Designing a minibinder against Amblyomma Lipocalin-5 1

A methionine on a short stretch of helix is the landmark of this site on Lipocalin-5 1, a protein from Amblyomma ticks. Beside it lie strands bearing aromatic and aliphatic side chains, bordered by loops. Every structure and binding effect described here was computed, and nothing was measured.

Target sequence (possibly one domain of the protein): MNFITLLWLLTALAFRSSCGNETDIDAPVDALRAIASVPKFVLLVATVDIPMLECLTADLTAFDASAGTATYIWHIGGQDGQKQQDFPVHYVLSKGSDRGVAFMNADTSNPIPAQVVYSDYKSCLISKMYPGSQEVCFLWVSPETVAAVPEACTTAMKDKCGGGVVLYKDDTCK

Starting binder, 77 residues: MVEEVLKKLEEKKKDLPEDFDAELLERVLKILKKEQEKPPSENKKIAIEFYAQLANAIIVSSSGSGEEALAEFLKEK

A model of the two together, with the target as the first chain:
């Protein structure tokens, strides 16, 4: 391999790396990447007070990036003497997109439009969902960060959704 | 809204999945009735719609069929 050929190979590698991450500042959140980055969530904040979602956690149990599918099990909390109850939510997401649909309990007759409006790809995700006619925003955080949520996550929740009601508290949910 | 959920349940009564979660459905219906009793608000409207969708979805079986349902959905898209 001569010197000119080596320079072309090095230039191609550097160009590919730089273009992929730094030039798409205005690109939508990659929902599949966000999901793959944080497979466990706690529902911390919602724009609507929905008591049944208090102390909700979610675990990713199936993920197929090529098909654009993900399954979470929602662990509906057992507070007030109730048993914890598990409920599957299935997502279909377009590759490289911030948008998709959710299906509760595999009910494909009722697709719920969904959009990831923020993720740091390591500790939190903010989603908008449209169950029925109204928008609901959720701030999801990894269990490891629930005690010390990054300021970027809470700032994004205020900026994208106007804040909300805290649905998860360690002293109540653990 | 509660009436819509009850109507849908009555229509599906003959075709209920064998493994639907009756305990979770009862819990959701109780919460929905309590929410219905609250004064009108945007929060109430959204919560009722969420509970109604959750109640409807509980009738659909969760046991092992989620991957099959996704496969059927993807064929139609």
């Amino acid at each position: 391999m001569n010197f000119i050929t080596l320079l072309w190979l090095l230039t191609a590698l550097a160009f590919r790396s730089s273009c992929g991450n730094e030039t798409d500042i205005d690109a939508p959140v990659d929902a599949l990447r966000a999901i793959a980055s944080v497979p466990k969530f706690v529902l911390l904040v919602a724009t609507v007070d929905i008591p049944m979602l208090e102390c909700l956690t979610a675990d990713l149990t199936a993920f197929d990036a090529s098909a654009g599918t993900a399954t979470y099990i929602w662990h509906i909390g057992g507070q007030d003497g109730q048993k914890q109850q598990d409920f599957p939510v299935h997502y279909v997401l377009s590759k490289g997109s911030d948008r998709g649909v959710a299906f509760m309990n595999a009910d494909t007759s009722n697709p719920i439009p969904a959009q990831v409006v923020y993720s740091d790809y390591k500790s939190c995700l903010i989603s908008k969902m449209y169950p029925g006619s109204q928008e609901v925003c959720f701030l999801w955080v990894s269990p490891e960060t629930v005690a010390a949520v990054p300021e970027a996550c809470t700032t994004a929740m205020k900026d994208k959704c106007g804040g909300g009601v805290v649905l998860y508290k360690d002293d109540t949910c653990k | 809204m509660v009436e819509e959920v009850l109507k849908k349940l009555e229509e599906k009564k003959k075709d209920l999945p064998e493994d639907f979660d009756a305990e979770l459905l009862e819990r959701v219906l109780k919460i929905l009735k309590k929410e219905q009793e609250k004064p009108p608000s945007e929060n109430k409207k959204i919560a009722i719609e969420f509970y109604a969708q959750l109640a409807n979805a509980i009738i659909v079986s969760s046991s092992g069929s989620g991957e099959e349902a996704l496969a059927e959905f993807l064929k139609e898209k």

In the starting model, binder helix 2 and Y51 of helix 3 surrounded that methionine, target M52. The rest of helix 3 ran past target I50, F87, M104 and P131, while helix 4 reached target H90 and F103. A script chose the swaps, all in the binder. Each candidate was made from, and compared with, the best design up to that point, called the reference.

1. L24M/S61N left the modelled interaction about as strong as before. On helix 2, leucine 24 had rested against target I76, Q85 and F87, whereas methionine touched M52 and Q85. On helix 3, asparagine 61 packed against target N105, which serine had only grazed. Contacts elsewhere both came and went, suggesting an even trade, and the starting design remained the reference.

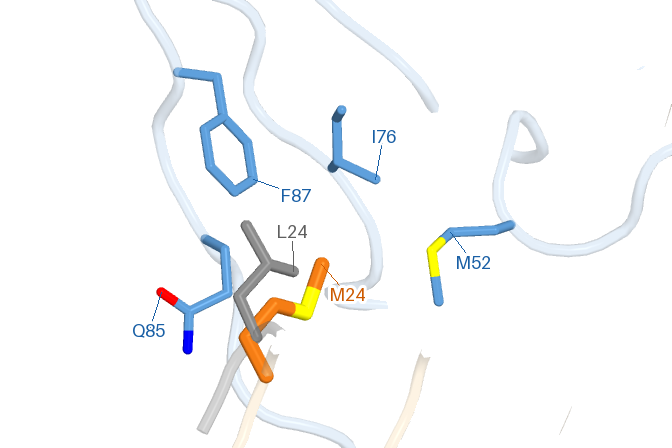
L24M beside target M52, I76, Q85 and F87, with the old side chain in gray, the new one in orange and target residues in blue. These views use one predicted model apiece and draw its polar contacts as dashes; the text counts only contacts that most of the models share.

2. With A57G/V60A, the modelled interaction got stronger. Both helix 3 positions faced the target's M104 to D107 stretch. Glycine 57 gave up alanine's contact with target M104 but kept the backbone hydrogen bond to N105, and alanine 60 touched D107 as valine had. Binder E49 and F50 gained contact with target P131, although some hydrogen bonds were lost elsewhere. Smaller side chains may have let the helix settle better against the loops, but neither swap can be credited alone. Both were carried forward.

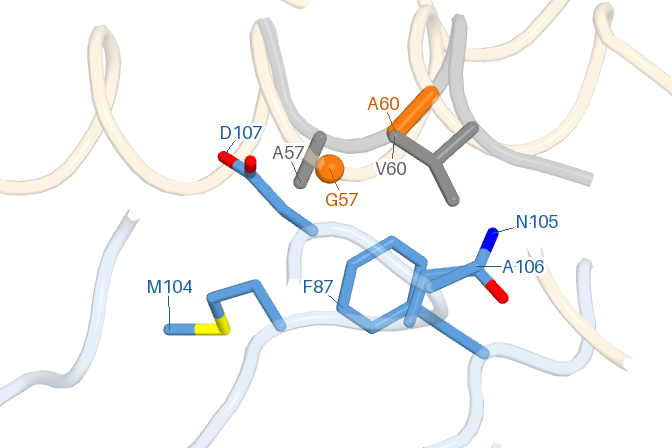
A57G/V60A with target F87, M104, N105, A106 and D107.

3. L70V made no appreciable difference to the modelled interaction. Leucine on helix 4 had touched target H90, F103, A106 and T108, and the shorter valine reached only H90 and F103. The contacts with those aromatic rings may have been enough. The swap was not kept.

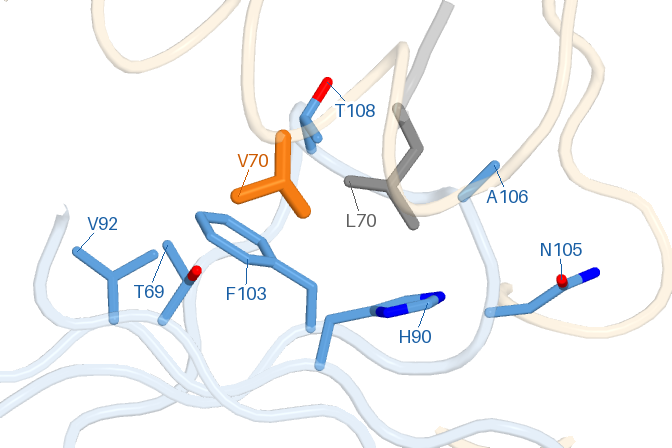
L70V among target H90, V92, F103, A106 and T108.

4. L24V/R27K/G57A made the modelled interaction much weaker. On helix 2, valine 24 retained target M52 and Q85 but fell short of I76. Lysine 27 kept a hydrogen bond to target Q82 but lost arginine's packing on M52 and Q82. The restored methyl at 57 touched target F87 and M104, while binder I31 lost M52, and binder E49 and Q53 lost interactions with P131. Thinner packing around target M52, a displaced helix 3, or both could be responsible. The reference stood.

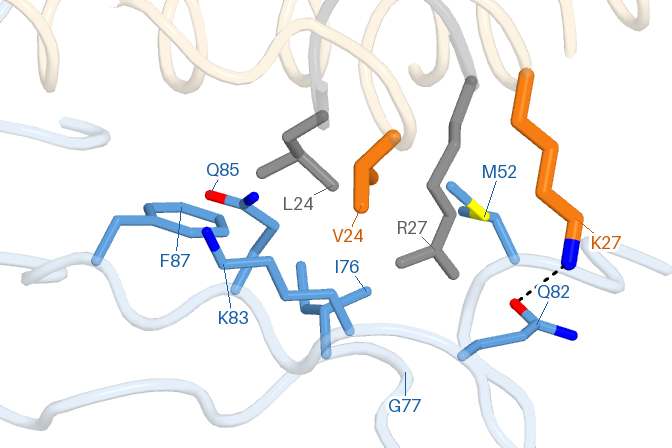
R27K and L24V near target M52, I76, Q82 and Q85.

5. I31F/Q53H/L54M strengthened the modelled interaction. Phenylalanine 31 on helix 2 covered target P51 as well as the M52 that isoleucine had touched. On helix 3, histidine 53 lost glutamine's hydrogen bond to target N110 but preserved the packing on I112 and P131 and the hydrogen bond to the P131 backbone. Methionine 54 added target M52 to leucine's contact with F87. Fuller nonpolar cover around P51 and M52 is a plausible explanation, though the individual shares are unknown. All three swaps joined the reference.

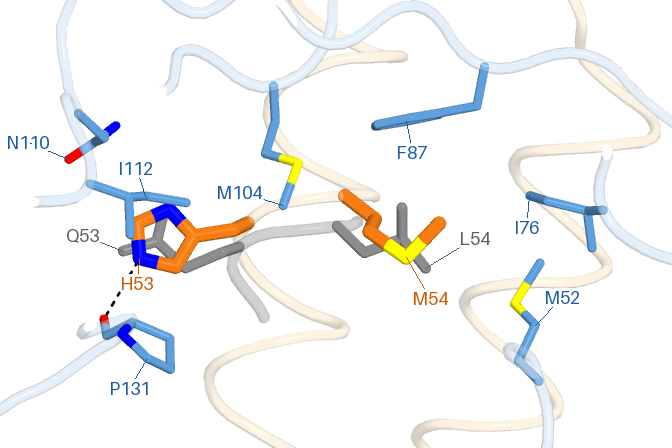
Q53H and L54M with target M52, F87, N110, I112 and P131.

6. After S61A/S63L/F73L, the modelled interaction was essentially unchanged. Position 61 only brushed target N105 and A106, as either serine or alanine. Position 63 at the end of helix 3 and position 73 on helix 4 had no lasting target contact before or after. These swaps seemed to have little to act on, and none was retained.

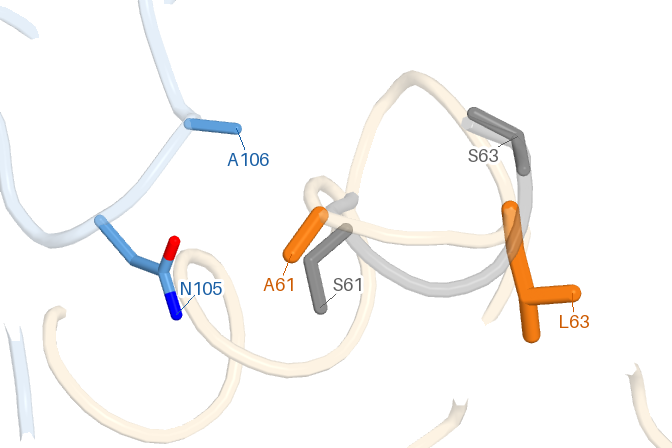
S61A and S63L, with target N105 and A106.

7. R27K/I46L brought no real change in the modelled interaction. Arginine 27 had packed on target M52 and Q82 and hydrogen-bonded to Q85 and the backbones of G77 and K83. Lysine kept only the M52 contact. On helix 3, leucine 46 added target V136 to isoleucine's V48 and Q134, while binder E49 and F50 lost P131. Either the arginine's hydrogen bonds were worth little, as is common where water competes for them, or the new packing compensated. The reference was kept.

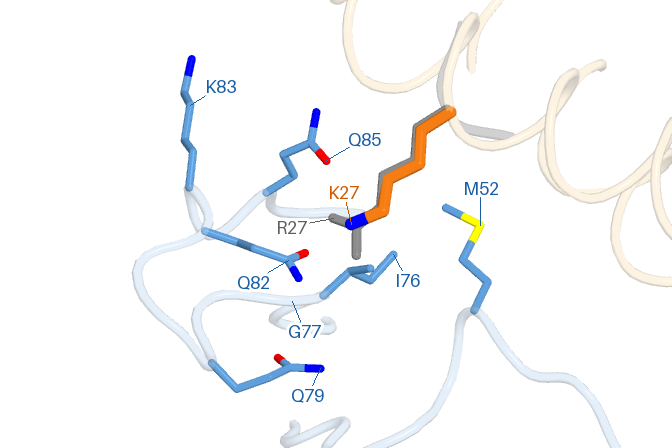
R27K near target M52, G77, Q82, K83 and Q85.

8. K12A gave a stronger modelled interaction. The position lies on helix 1, where neither lysine nor alanine made sustained contact with the target, so the contacts do not explain the gain. Alanine favors helices and the swap removed a positive charge, but any such indirect effect is conjecture. It was carried forward.

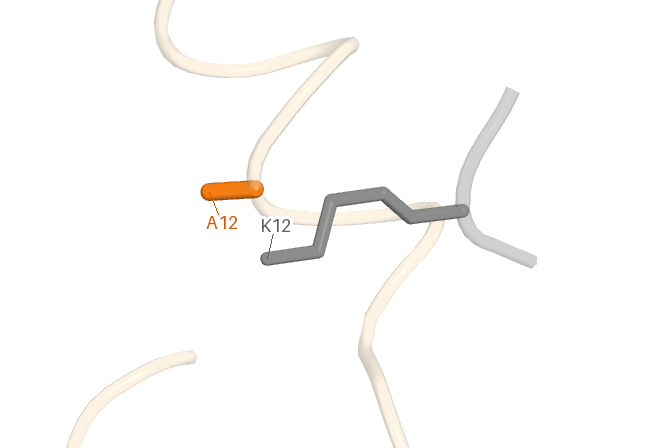
K12A, with the old binder laid onto the new pose and no target residue close enough to draw.

9. The modelled interaction grew stronger with K44R/F50M/A52I, all on helix 3. Binder positions 44 and 52 stayed clear of the target. Phenylalanine 50 had touched target I50, L53, W74, M104, P131 and F138, yet methionine touched only I50 and P131. Meanwhile binder I46 gained target V136 and binder M54 gained target L53, while binder N43 let go of target D49. A flexible side chain may have let its neighbors fit better, or the outer swaps may have helped the binder's own fold. The three were adopted together.

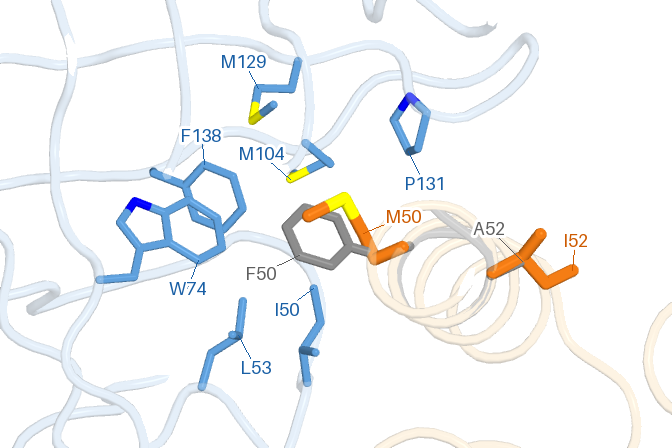
F50M and A52I, with target I50, L53, W74, M104, P131 and F138.

10. S61N on its own left the modelled interaction at about the same strength. Asparagine again packed on target N105, where serine had made only glancing contact, and helix 4 gained contacts with target H90 and T69. These additions at the rim apparently counted for little, and serine stayed.

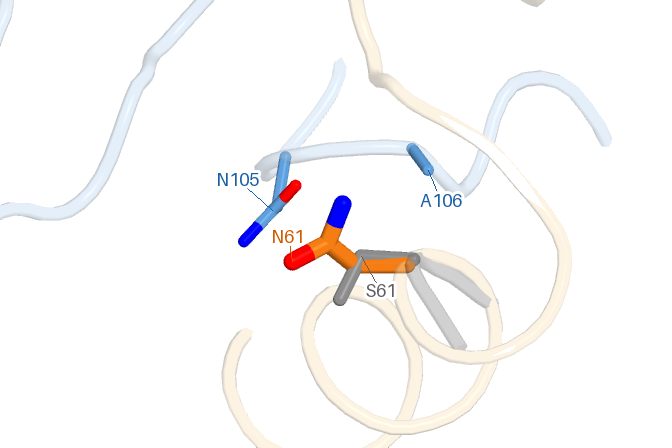
S61N beside target N105 and A106.

11. F31M/G57M/F73L weakened the modelled interaction sharply. Methionine 31 touched target P51 and M52, as the ring had. Phenylalanine 73 lay against target F103 and T108 in this reference, and leucine kept only F103. Where glycine 57 had skimmed the target, methionine packed on M104 and hydrogen-bonded through its backbone to N105. However, binder I46, E49 and M54 lost target V136, P131 and F87, respectively. As in candidate 4, a side chain at 57 may have shifted helix 3, though the loss of the aromatic rings could also have mattered. Nothing was kept.

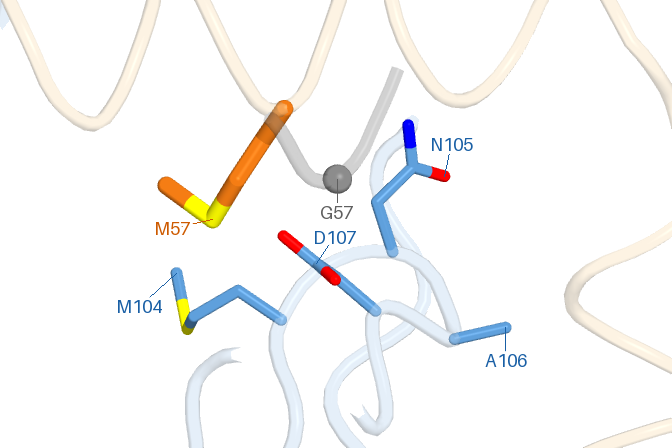
G57M with target M104, N105, A106 and D107.

12. D15E/S61N/G66V produced a weaker modelled interaction. Position 15 on helix 1 stayed away from the target, and asparagine 61 packed on target N105. On helix 4, valine 66 pressed against target H90 and A106, which glycine had scarcely reached, and binder A69 lost A106. The branched side chain may have acted as a wedge, but the other swaps left that uncertain. The reference was unchanged.

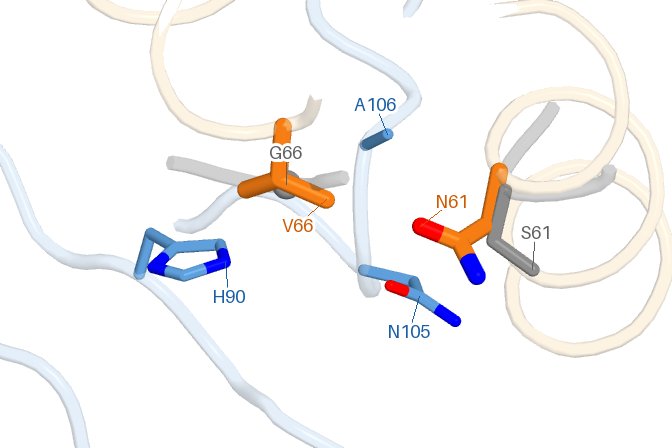
G66V and S61N with target H90, N105 and A106.

13. With F31M/M54R/S61M, the modelled interaction became far weaker. No reliable binding pose emerged, so the new contacts are unknown. Previously, binder F31 had covered target P51 and M52, binder S61 had brushed N105 and A106, and binder M54 had sat against L53 and F87. A charged arginine in that greasy patch is the chemically obvious suspect, although it was not tested alone. The candidate was discarded.

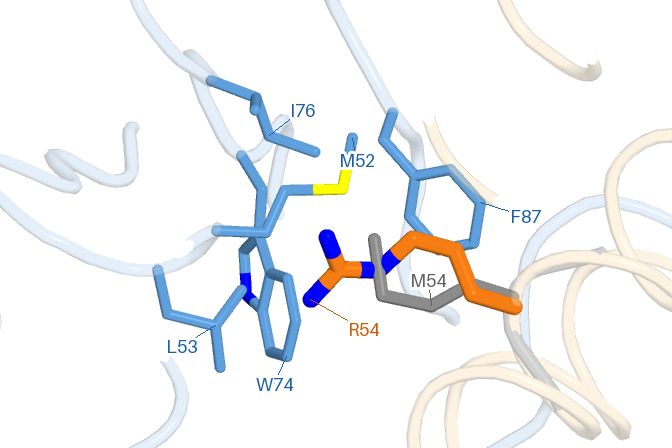
M54R, with the variant laid onto the earlier design's pose, near target M52, L53, W74, I76 and F87.

14. L24M/G66V also weakened the modelled interaction. Methionine 24 added target M52 and I76 to leucine's Q85 and F87, and valine 66 again met target H90 and A106. Binder A69 lost A106, binder L70 lost H90, and binder M50 lost target I50. The recurring disturbance on helix 4 pointed toward the valine. Neither swap was carried forward.

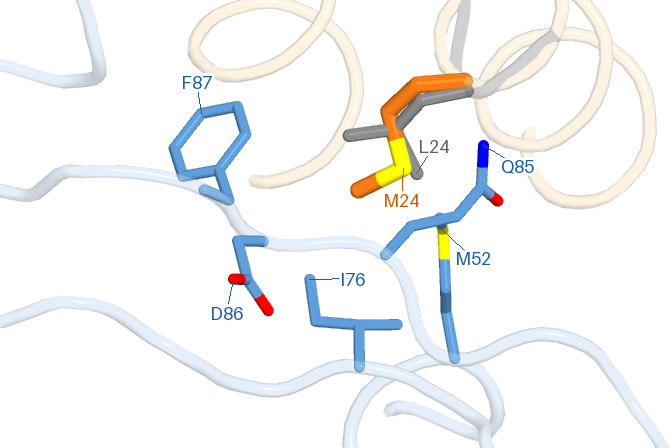
L24M with target M52, I76, Q85, D86 and F87.

15. For S61N/G66V, the modelled interaction was much weaker. Valine 66 packed on target H90 and A106, while asparagine 61 had no persistent target contact. Because S61N alone had been neutral in candidate 10, this comparison implicated G66V, at least alongside the asparagine. Crowding or the loss of glycine's backbone freedom could be the cause, but the contacts do not account for the size of the drop. The reference held.

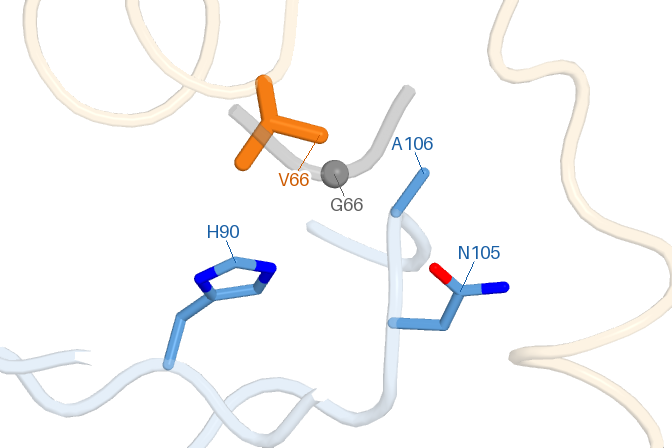
G66V facing target H90, N105 and A106.

16. L24M/S61N/G66V left the modelled interaction weaker than the reference's. Methionine 24 again spanned target M52, I76, Q85 and F87, and asparagine 61 packed on N105 and A106. Valine 66 sat against target H90 and A106, and binder A69 once more lost A106. The methionine may have softened the drop seen in candidate 15, but the added packing did not cancel it, and the swaps were dropped.

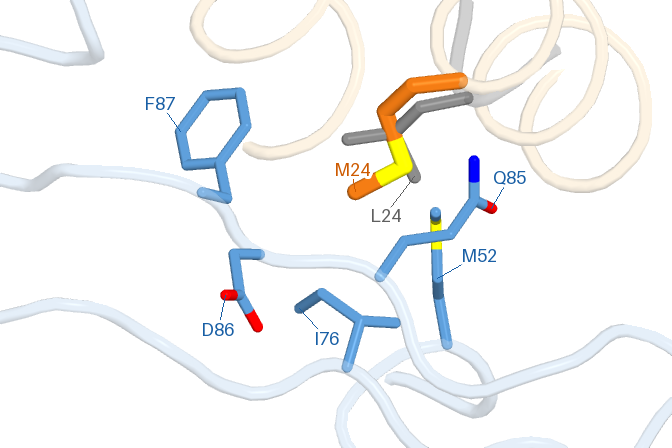
L24M near target M52, I76, Q85 and F87.

The best design overall was candidate 9, carrying K12A/I31F/K44R/F50M/A52I/Q53H/L54M/A57G/V60A. Its modelled interaction was far stronger than the starting design's, and its interface was predicted with confidence.

Final binder sequence: MVEEVLKKLEEAKKDLPEDFDAELLERVLKFLKKEQEKPPSENRKIAIEMYIHMANGIIASSSGSGEEALAEFLKEK

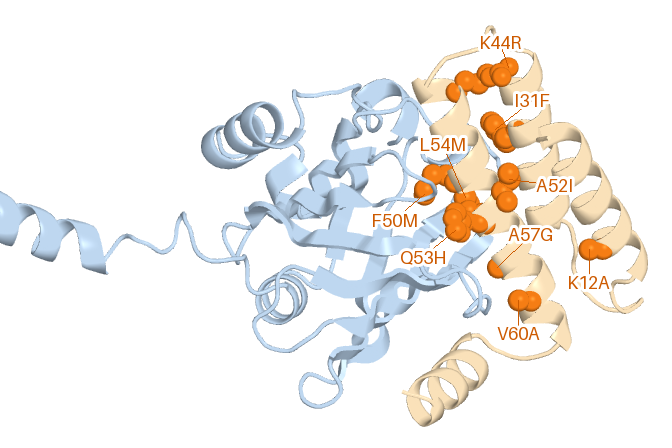
The final complex, with the target in pale blue, the binder in pale orange and the side chains that differ from the start as orange spheres.

The predictions favored broad nonpolar cover of the target's I50 to L53 stretch and F87. Binder R27, V28, F31 and Y51 enclosed target M52, with Y51 also hydrogen-bonding to its backbone, while binder L24, M54 and I58 covered F87. Along helix 3, the favored design placed an aliphatic residue at 46 against target V48 and V136, a flexible methionine at 50 against I50 and P131, and a histidine at 53 that both packed on P131 and hydrogen-bonded to its backbone. Hydrophobic L70, F73 and L74 on helix 4 met target H90, F103 and V92, and acidic binder D21 and E23 formed salt bridges with target K83, though those acids were never varied.

Facing target H90 and the N105 to D107 loop, the predictions favored very small residues: glycine at 57 and 66, and alanine at 60. Position 61 tolerated serine, alanine or asparagine. They argued most consistently against valine at 66 and, more tentatively because other swaps came along, against a side chain at 57 or a charge at 54. Extra contacts alone were a poor guide to predicted strength, especially when they came at the expense of a neighbor's fit.